Side-chain recognition between a helical minibinder and a DUF488 protein

A surface rich in both positive charge and aromatic rings poses a mixed chemical problem. A partner must accommodate arginines and lysines, which are costly to strip of water, while fitting against tyrosines and phenylalanines, many of them carried on loops. The target here, a DUF488 domain-containing protein from unclassified Candidatus Bathyarchaeota, presented such a surface to a 75-residue minibinder.

Target sequence: MALSHGCWWGRAVKSVVAFGYAGFKGVNELIEMLSRFKVGVLVDVRRFPKSKNPEFTRESLEAELPKHGIQYVYMGESLGGYRRGGYRKYMETESYREGVRRLADLAGETASRGKRLALMCLEKKTRYCHRRFIIQTLSEMGIEVTEIEE

Starting binder sequence: NEEIDAVLAEYMNPLLEEYFGAISRGEDYDIEEFERKLDAVGEKMLAAFKERGYNITDEELDALLDRHISAFIAQ

Co-folded model of the target and the binder:
């Protein structure tokens, strides 16, 4: 019944953006983009929230984003890629379904405060990233996602 | 265990360099292709461990892979 109400989730339909950080040189460029899109919550869906650039490691983002009014939430345990057997099969698990439900609820809460939720992973292009599957699931739930590919 | 770490490096690092190297160079690499290769490498590693007398469960392999990939990405 994700489409049936045209109500709360329908009003959040354009409040989710998705991107990969691979094209960014540092966290300041990331924060500028998040601010431009009025992002209030960044959800990290990387299976391994680490990076050669230490500014993009989970710990650094957790410390830095709140200074700019942006909440960081890690959901890589339930939504991260790099799954043995393939992500499509992983999507059939309760862990994935619960993770997407939590993501959708957070997106609605964020939208109720006039802000967007941003979904972040590594890969620049959605079609090469596991986030394409998360976006598909959100779409089936009536939540459309704006993809940012720079 | 130094021998387990050596098997992980031998079998995993070429795939990790291929995948993350491509992303670092701005090249496209489909995650589903990576996951298929990861499965194939995982099967080869289980066989290699068994030949060396290690009976690695799937859960233990997952933990070893997670640790190894995390370290590779961070370097």
């Amino acid at each position: 019944m994700a489409l049936s109400h045209g109500c709360w989730w329908g009003r959040a339909v354009k409040s989710v953006v998705a991107f990969g950080y691979a094209g960014f040189k540092g966290v300041n460029e990331l924060i500028e983009m998040l601010s431009r899109f009025k992002v209030g919550v960044l959800v990290d869906v990387r299976r391994f929230p680490k990076s050669k650039n230490p500014e993009f490691t989970r710990e650094s983002l957790e410390a830095e984003l709140p200074k700019h009014g942006i909440q960081y939430v890690y959901m890589g345990e339930s939504l991260g890629g790099y799954r043995r057997g393939g992500y499509r099969k992983y999507m059939e698990t309760e862990s994935y379904r619960e993770g997407v439900r939590r993501l959708a609820d957070l997106a609605g809460e964020t939208a109720s405060r006039g802000k967007r939720l941003a979904l972040m992973c590594l890969e620049k292009k959605t079609r090469y990233c596991h986030r394409r599957f998360i976006i598909q699931t959100l779409s089936e739930m009536g939540i459309e996602v704006t993809e940012i590919e720079e | 265990n130094e021998e387990i770490d050596a098997v992980l490096a031998e079998y995993m690092n070429p795939l990790l360099e291929e995948y993350f190297g491509a992303i670092s160079r701005g090249e496209d690499y489909d995650i589903e292709e990576f996951e298929r290769k990861l499965d194939a490498v995982g099967e080869k590693m289980l066989a290699a461990f068994k030949e060396r007398g290690y009976n690695i469960t799937d859960e233990e392999l997952d933990a070893l892979l997670d640790r190894h990939i995390s370290a590779f990405i961070a370097q």

All structures and effects below come from a structural model and, though likely, remain untested by experiment. Each design made one edit to the running best, initially the starting binder, and was compared with it.

1. D28N removed the charge from binder Asp28, a loop residue that formed a salt bridge with target Lys125 and lay against target Tyr128. Predicted binding was essentially unchanged, and the edit was not kept. Asparagine preserved the ring contact without the salt bridge, suggesting that this ion pair contributed little on balance.

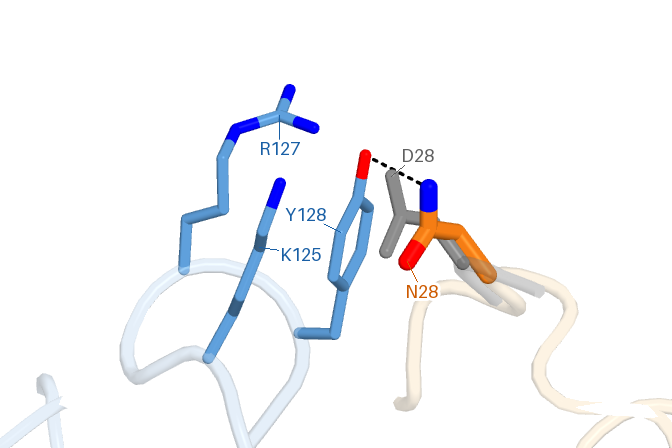
D28N near target Lys125, Arg127 and Tyr128, with the old side chain in gray, the new one in orange and target residues in blue. The close-ups each come from a single predicted structure, whose polar contacts are dashed; a bond that most other predictions lack is treated as absent in the text.

2. E32D shortened a glutamate in the binder's second helix that paired with target Arg88 and Arg132 and rested against Phe133. The modelled interaction got weaker. Aspartate retained only the bridge to Arg132, and binder Asp30 lost its own bridge to that arginine. With the charge unchanged, the likely cause was reach: glutamate's extra methylene let it serve both arginines.

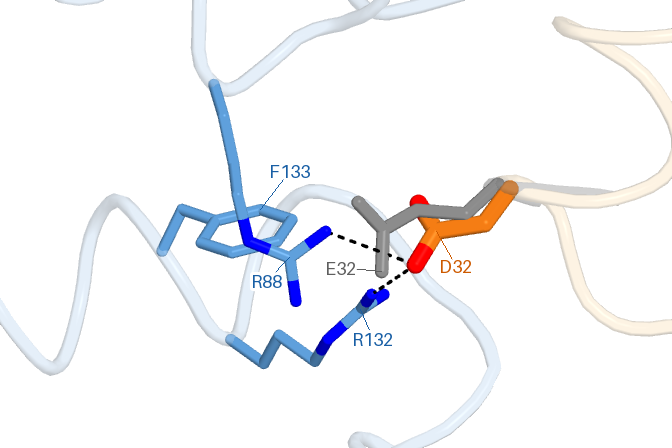
E32D with target Arg88, Arg132 and Phe133.

3. I69W put an indole in the third helix, where binder Ile69 had packed against target Phe48. The predicted effect was strongly negative. Tryptophan touched both Phe48 and Tyr82 of the target, but binder Phe20 lost Tyr82, and contacts made by binder Ile23 and Asp28 also disappeared. The large, rigid ring probably crowded its neighbors out of position.

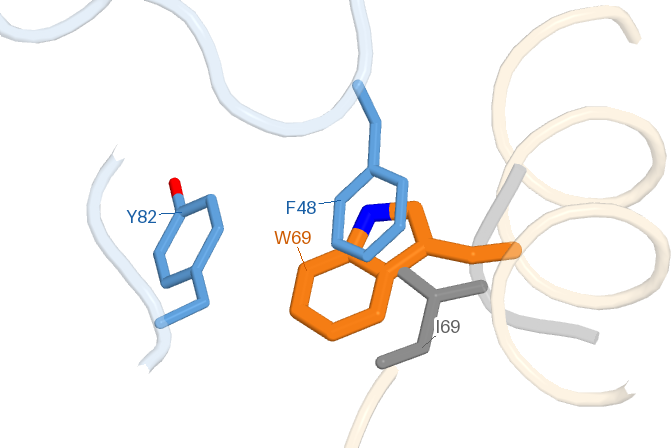
I69W with target Phe48 and Tyr82.

4. D62Y replaced a third-helix aspartate that formed a salt bridge with target Arg84. This design was a poorer predicted binder. Tyrosine lay against the arginine, while at target Tyr82 a hydrogen bond from binder Tyr19 appeared and packing by binder Phe20 was lost. Aromatic rings can associate favorably with arginine, but here a carboxylate seemed the better partner.

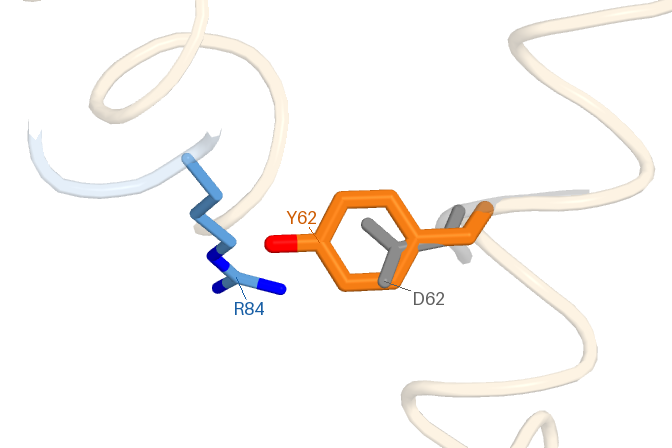
D62Y beside target Arg84.

5. Y19D exchanged a first-helix tyrosine for aspartate; the tyrosine had packed against target Tyr82 and hydrogen-bonded to target Glu123. The design was predicted to bind far more weakly. Aspartate made no lasting contact, and binder Phe20, Asp30 and Ile31 each lost an interaction. The edit likely left a gap, and its negative charge may have been unwelcome near Glu123.

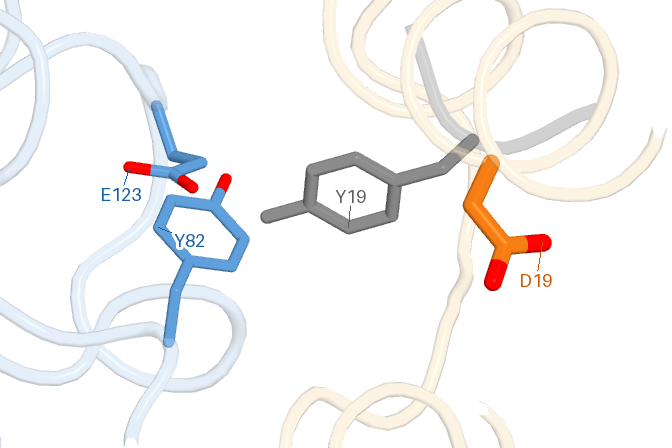
Y19D with target Tyr82 and Glu123.

6. Y29W enlarged a binder loop residue that only grazed target Tyr128. The modelled interaction became much weaker. Tryptophan was equally marginal in its contact, and the salt bridge from binder Asp28 to target Lys125 vanished. Since D28N had given up that bridge harmlessly, the contacts did not explain the result; a disturbed loop shape was one possibility.

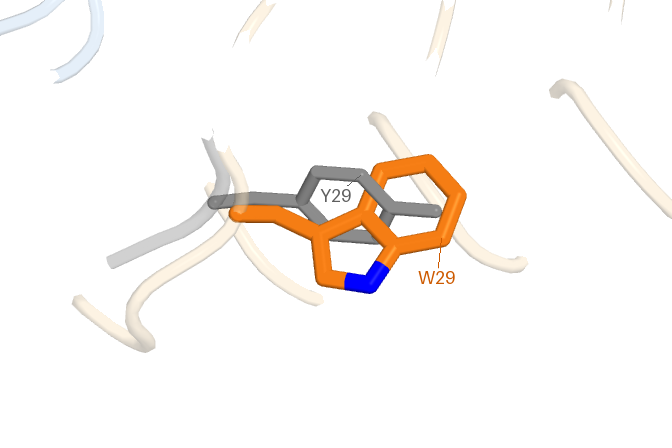
Y29W, with no target residue near enough to be drawn.

7. F20Q made a first-helix position polar, where phenylalanine had packed against target Tyr82 and Leu122. The predicted effect was negative. Glutamine hydrogen-bonded to Tyr82, but binder Tyr19 and Ile31 no longer packed against that ring, although binder Ile69 now did. The hydrogen bond apparently could not make up for the loosened nonpolar cluster.

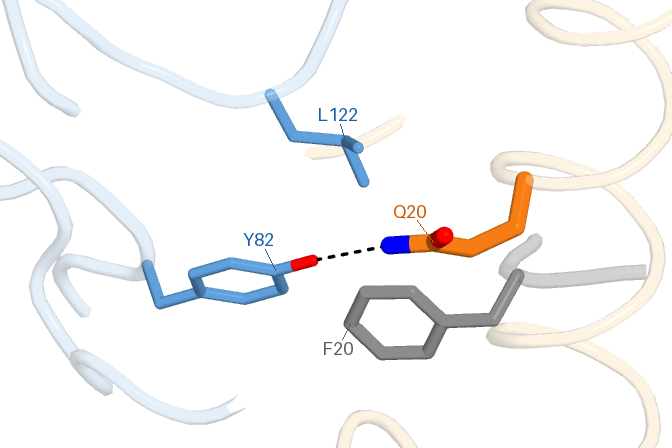
F20Q with target Tyr82 and Leu122.

8. R67E reversed the charge of a third-helix residue that had no persistent contact with the target. The modelled interaction stayed about as strong, and the starting binder remained the running best. Glutamate found no partner either, so added negative charge seemed of little use at this position, even opposite a basic site.

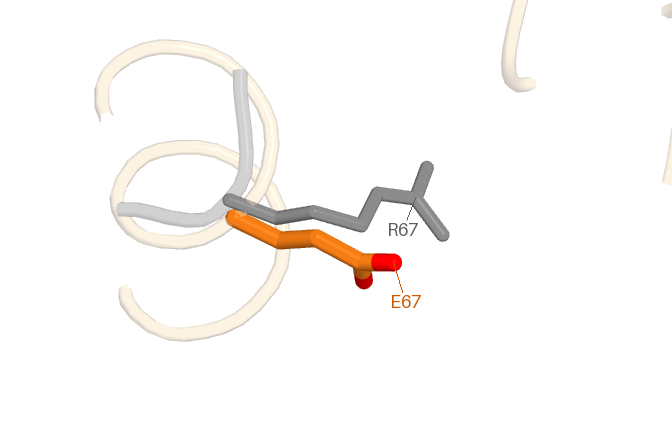
R67E, with no target residue within drawing range.

9. L61Q placed an amide in the third helix, where leucine just brushed target Arg84. The predicted effect was neutral, and the edit was set aside. Glutamine remained peripheral. Binder Asp39 lost its packing against Arg84 and binder Asp58 its salt bridge to it, hinting that not every contact around this arginine was needed.

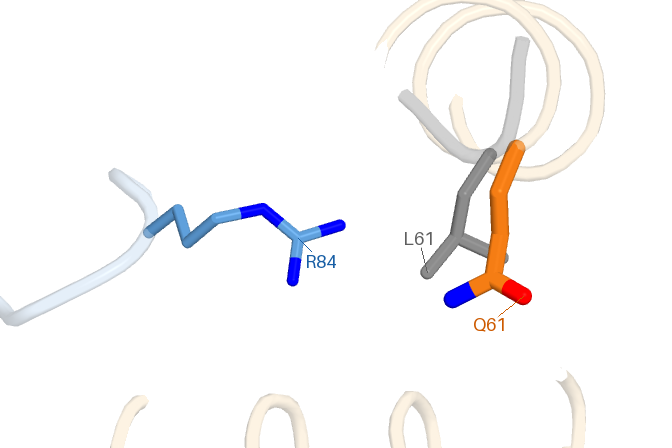
L61Q beside target Arg84.

10. I31T introduced a hydroxyl in the second helix. Binder Ile31 had packed against target Tyr82, Tyr128, Cys129 and His130, and shared a backbone hydrogen bond with Tyr128. The design was predicted to bind more tightly and became the running best. Threonine kept the backbone bond, added a side-chain hydrogen bond to the Tyr128 backbone and traded the old packing for contact with target Glu123. Binder Asp30 also settled against Tyr128. A small, branched, polar residue probably suited this spot because it satisfied a backbone group that isoleucine's side chain could not.

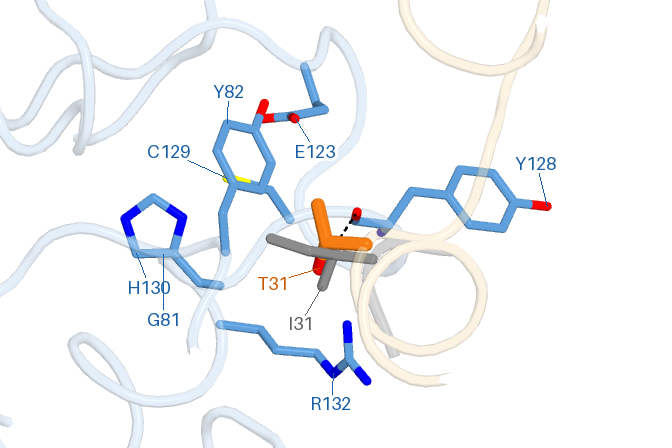
I31T among target Gly81, Tyr82, Glu123, Tyr128, Cys129, His130 and Arg132.

11. D58N neutralized a third-helix aspartate that held target Arg84 through a salt bridge and a hydrogen bond from the binder's backbone. The result was a better predicted binder, and it became the running best, carrying I31T/D58N. Asparagine preserved the backbone bond and replaced the salt bridge with a side-chain hydrogen bond. Binder Asp62 already paired with Arg84, so an amide may have kept the grip while easing repulsion between nearby carboxylates.

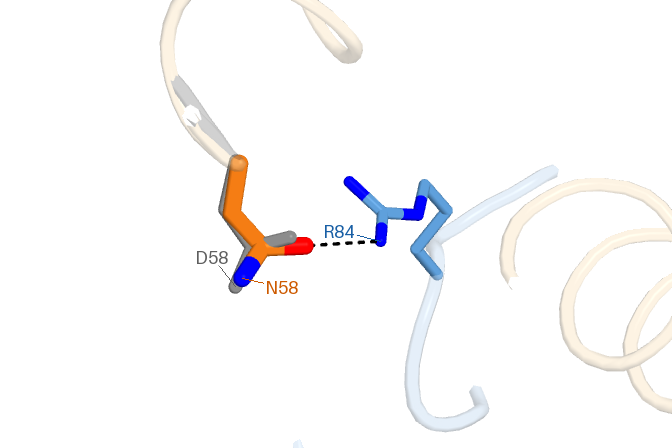
D58N beside target Arg84.

12. N55D added a negative charge to a binder loop residue with no regular target contact. Predicted binding held level, and the edit was not retained. Aspartate also stayed clear of the target, which probably explained the indifference.

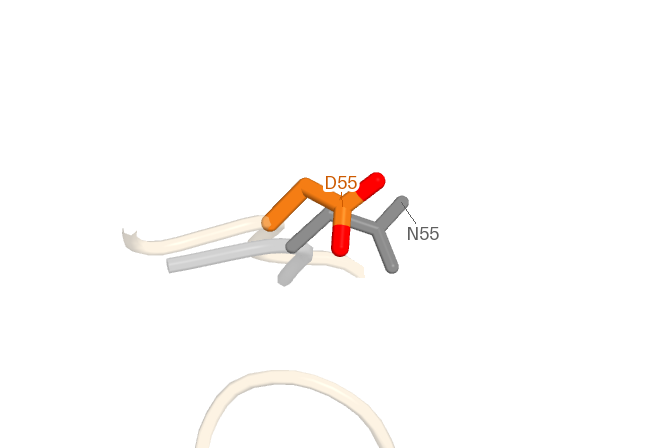
N55D, with no target residue close enough to appear.

13. R36E turned a second-helix arginine, which made no stable target contact, into glutamate. The predicted effect was negligible, leaving the running best in place. The new carboxylate engaged nothing on the target. As at position 67, reversing a charge seemed to achieve little without a partner in reach.

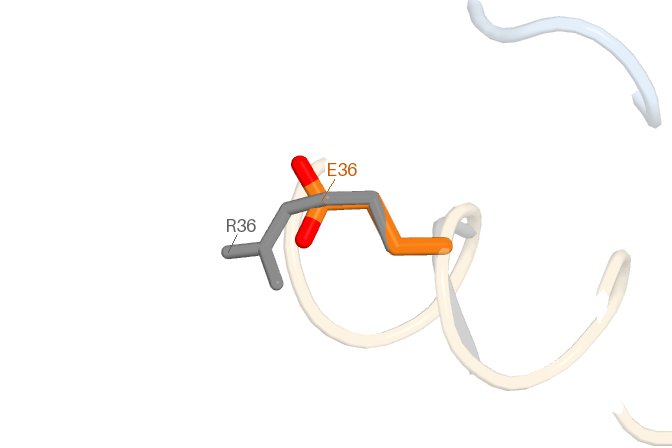
R36E, with no target residue near enough to show.

14. A71D put a carboxylate on the third helix, at an alanine that did not consistently touch the target. The design was neither a better nor a poorer predicted binder and was not carried forward. Aspartate made no lasting contact. Neighboring binder Ser70 gained packing against target Lys50, evidently without much benefit.

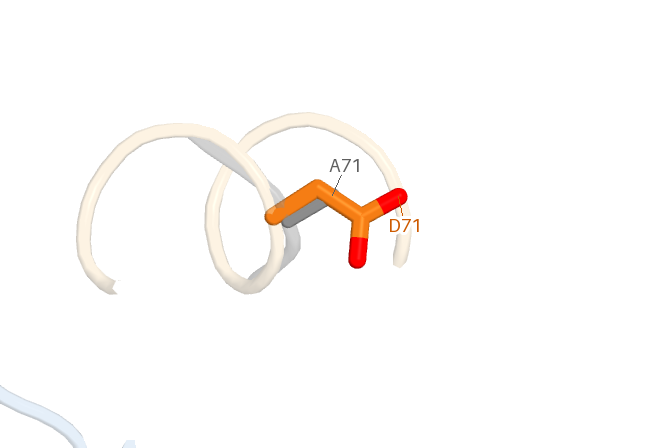
A71D, with no target residue close enough to be drawn.

15. L38F enlarged a second-helix leucine that packed against target Arg84 in the running best. The modelled interaction got far weaker. Phenylalanine still touched Arg84, but binder Leu61 lost that arginine and binder Phe20 lost target Tyr82, to which binder Tyr19 gained a hydrogen bond. These shifts alone hardly accounted for so large a drop; the ring may have fitted poorly among the binder's helices.

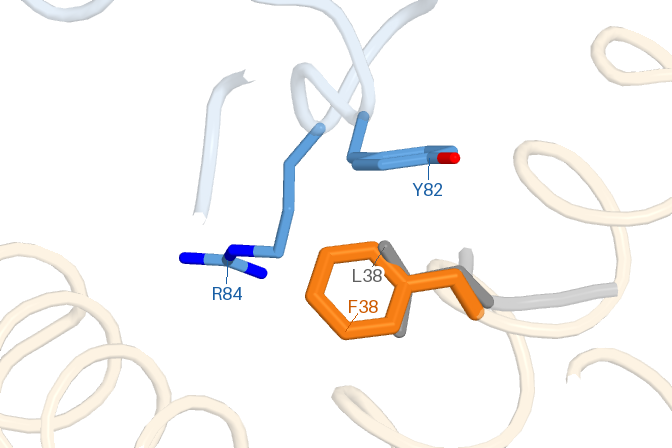
L38F with target Tyr82 and Arg84.

16. I69M substituted an unbranched, flexible side chain for the binder isoleucine lying against target Phe48. Predicted binding was about the same, and isoleucine was retained. Methionine made the same contact. Taken with I69W, this suggested that the position accepted moderate nonpolar side chains but had no room for an indole.

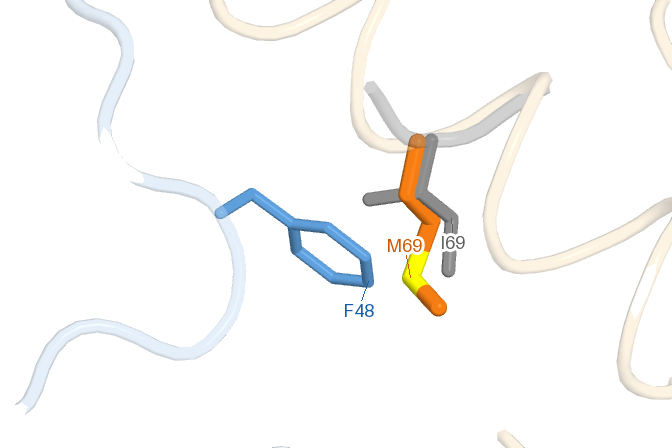
I69M beside target Phe48.

17. D66W replaced a third-helix aspartate that formed a salt bridge with target Arg47 and touched target Phe48. The design was a much poorer predicted binder. Tryptophan kept only the Phe48 contact. Binder Asn58 lost its backbone bond to target Arg84, binder Leu61 lost its packing there, and contacts around target Tyr82 were rearranged. Loss of the ion pair was probably compounded by bulk that shifted the helix.

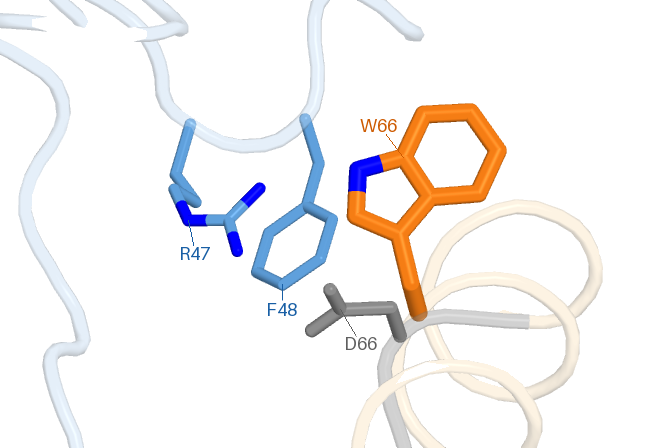
D66W with target Arg47 and Phe48.

18. D66F put a smaller aromatic ring in place of the same aspartate, the binder's partner for target Arg47 and Phe48. The predicted effect was negative. Phenylalanine packed against both residues, and the backbone bond of binder Asn58 survived, though binder Leu61 again lost target Arg84. Both rings at this position forfeited the salt bridge, implying that the charge mattered, while tryptophan's greater size likely explained its heavier penalty.

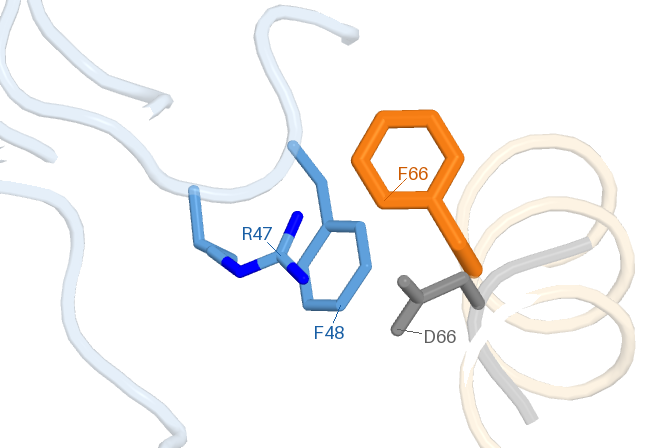
D66F with target Arg47 and Phe48.

The best design overall carried I31T/D58N. It was predicted to bind more tightly than the starting binder, and its interface was modelled with confidence.

Final binder sequence: NEEIDAVLAEYMNPLLEEYFGAISRGEDYDTEEFERKLDAVGEKMLAAFKERGYNITNEELDALLDRHISAFIAQ

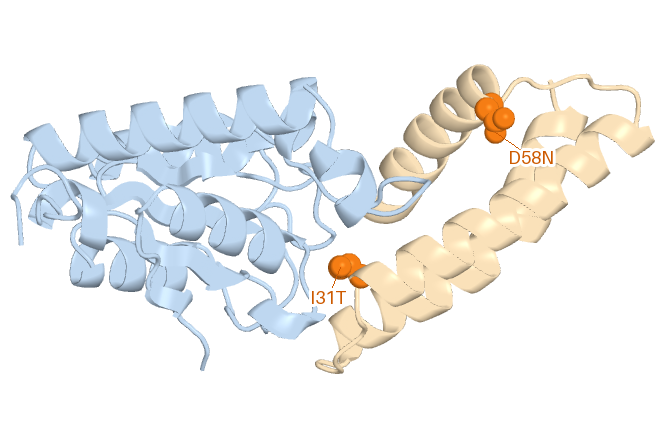
The whole final complex, with the target in pale blue, the binder in pale orange and the side chains that differ from the start as orange spheres.

For this target, the predictions favored a nonpolar cluster supported by precisely placed polar groups. Binder Tyr19 and Phe20 supplied aromatic packing against target Tyr82, with Tyr19 also bonding to target Glu123 and Phe20 reaching target Leu122. Carboxylates were preferred at binder position 32, where glutamate spanned target Arg88 and Arg132, and at positions 62 and 66, opposite target Arg84 and Arg47. Binder Glu35, which bonded to the backbone of target Tyr82, Arg83 and Tyr87, was never varied.

Small, neutral hydrogen-bonding residues were favored at two binder positions: threonine at 31, facing the target's Tyr128 backbone, and asparagine at 58, facing target Arg84. Moderate nonpolar side chains suited binder positions 38 and 69. The predictions argued against larger rings at 29, 38 and 69, against trading the carboxylates at 62 and 66 for aromatics, and against shortening Glu32 or replacing the rings at 19 and 20 with smaller polar groups. Negative charge added away from the interface brought no predicted gain.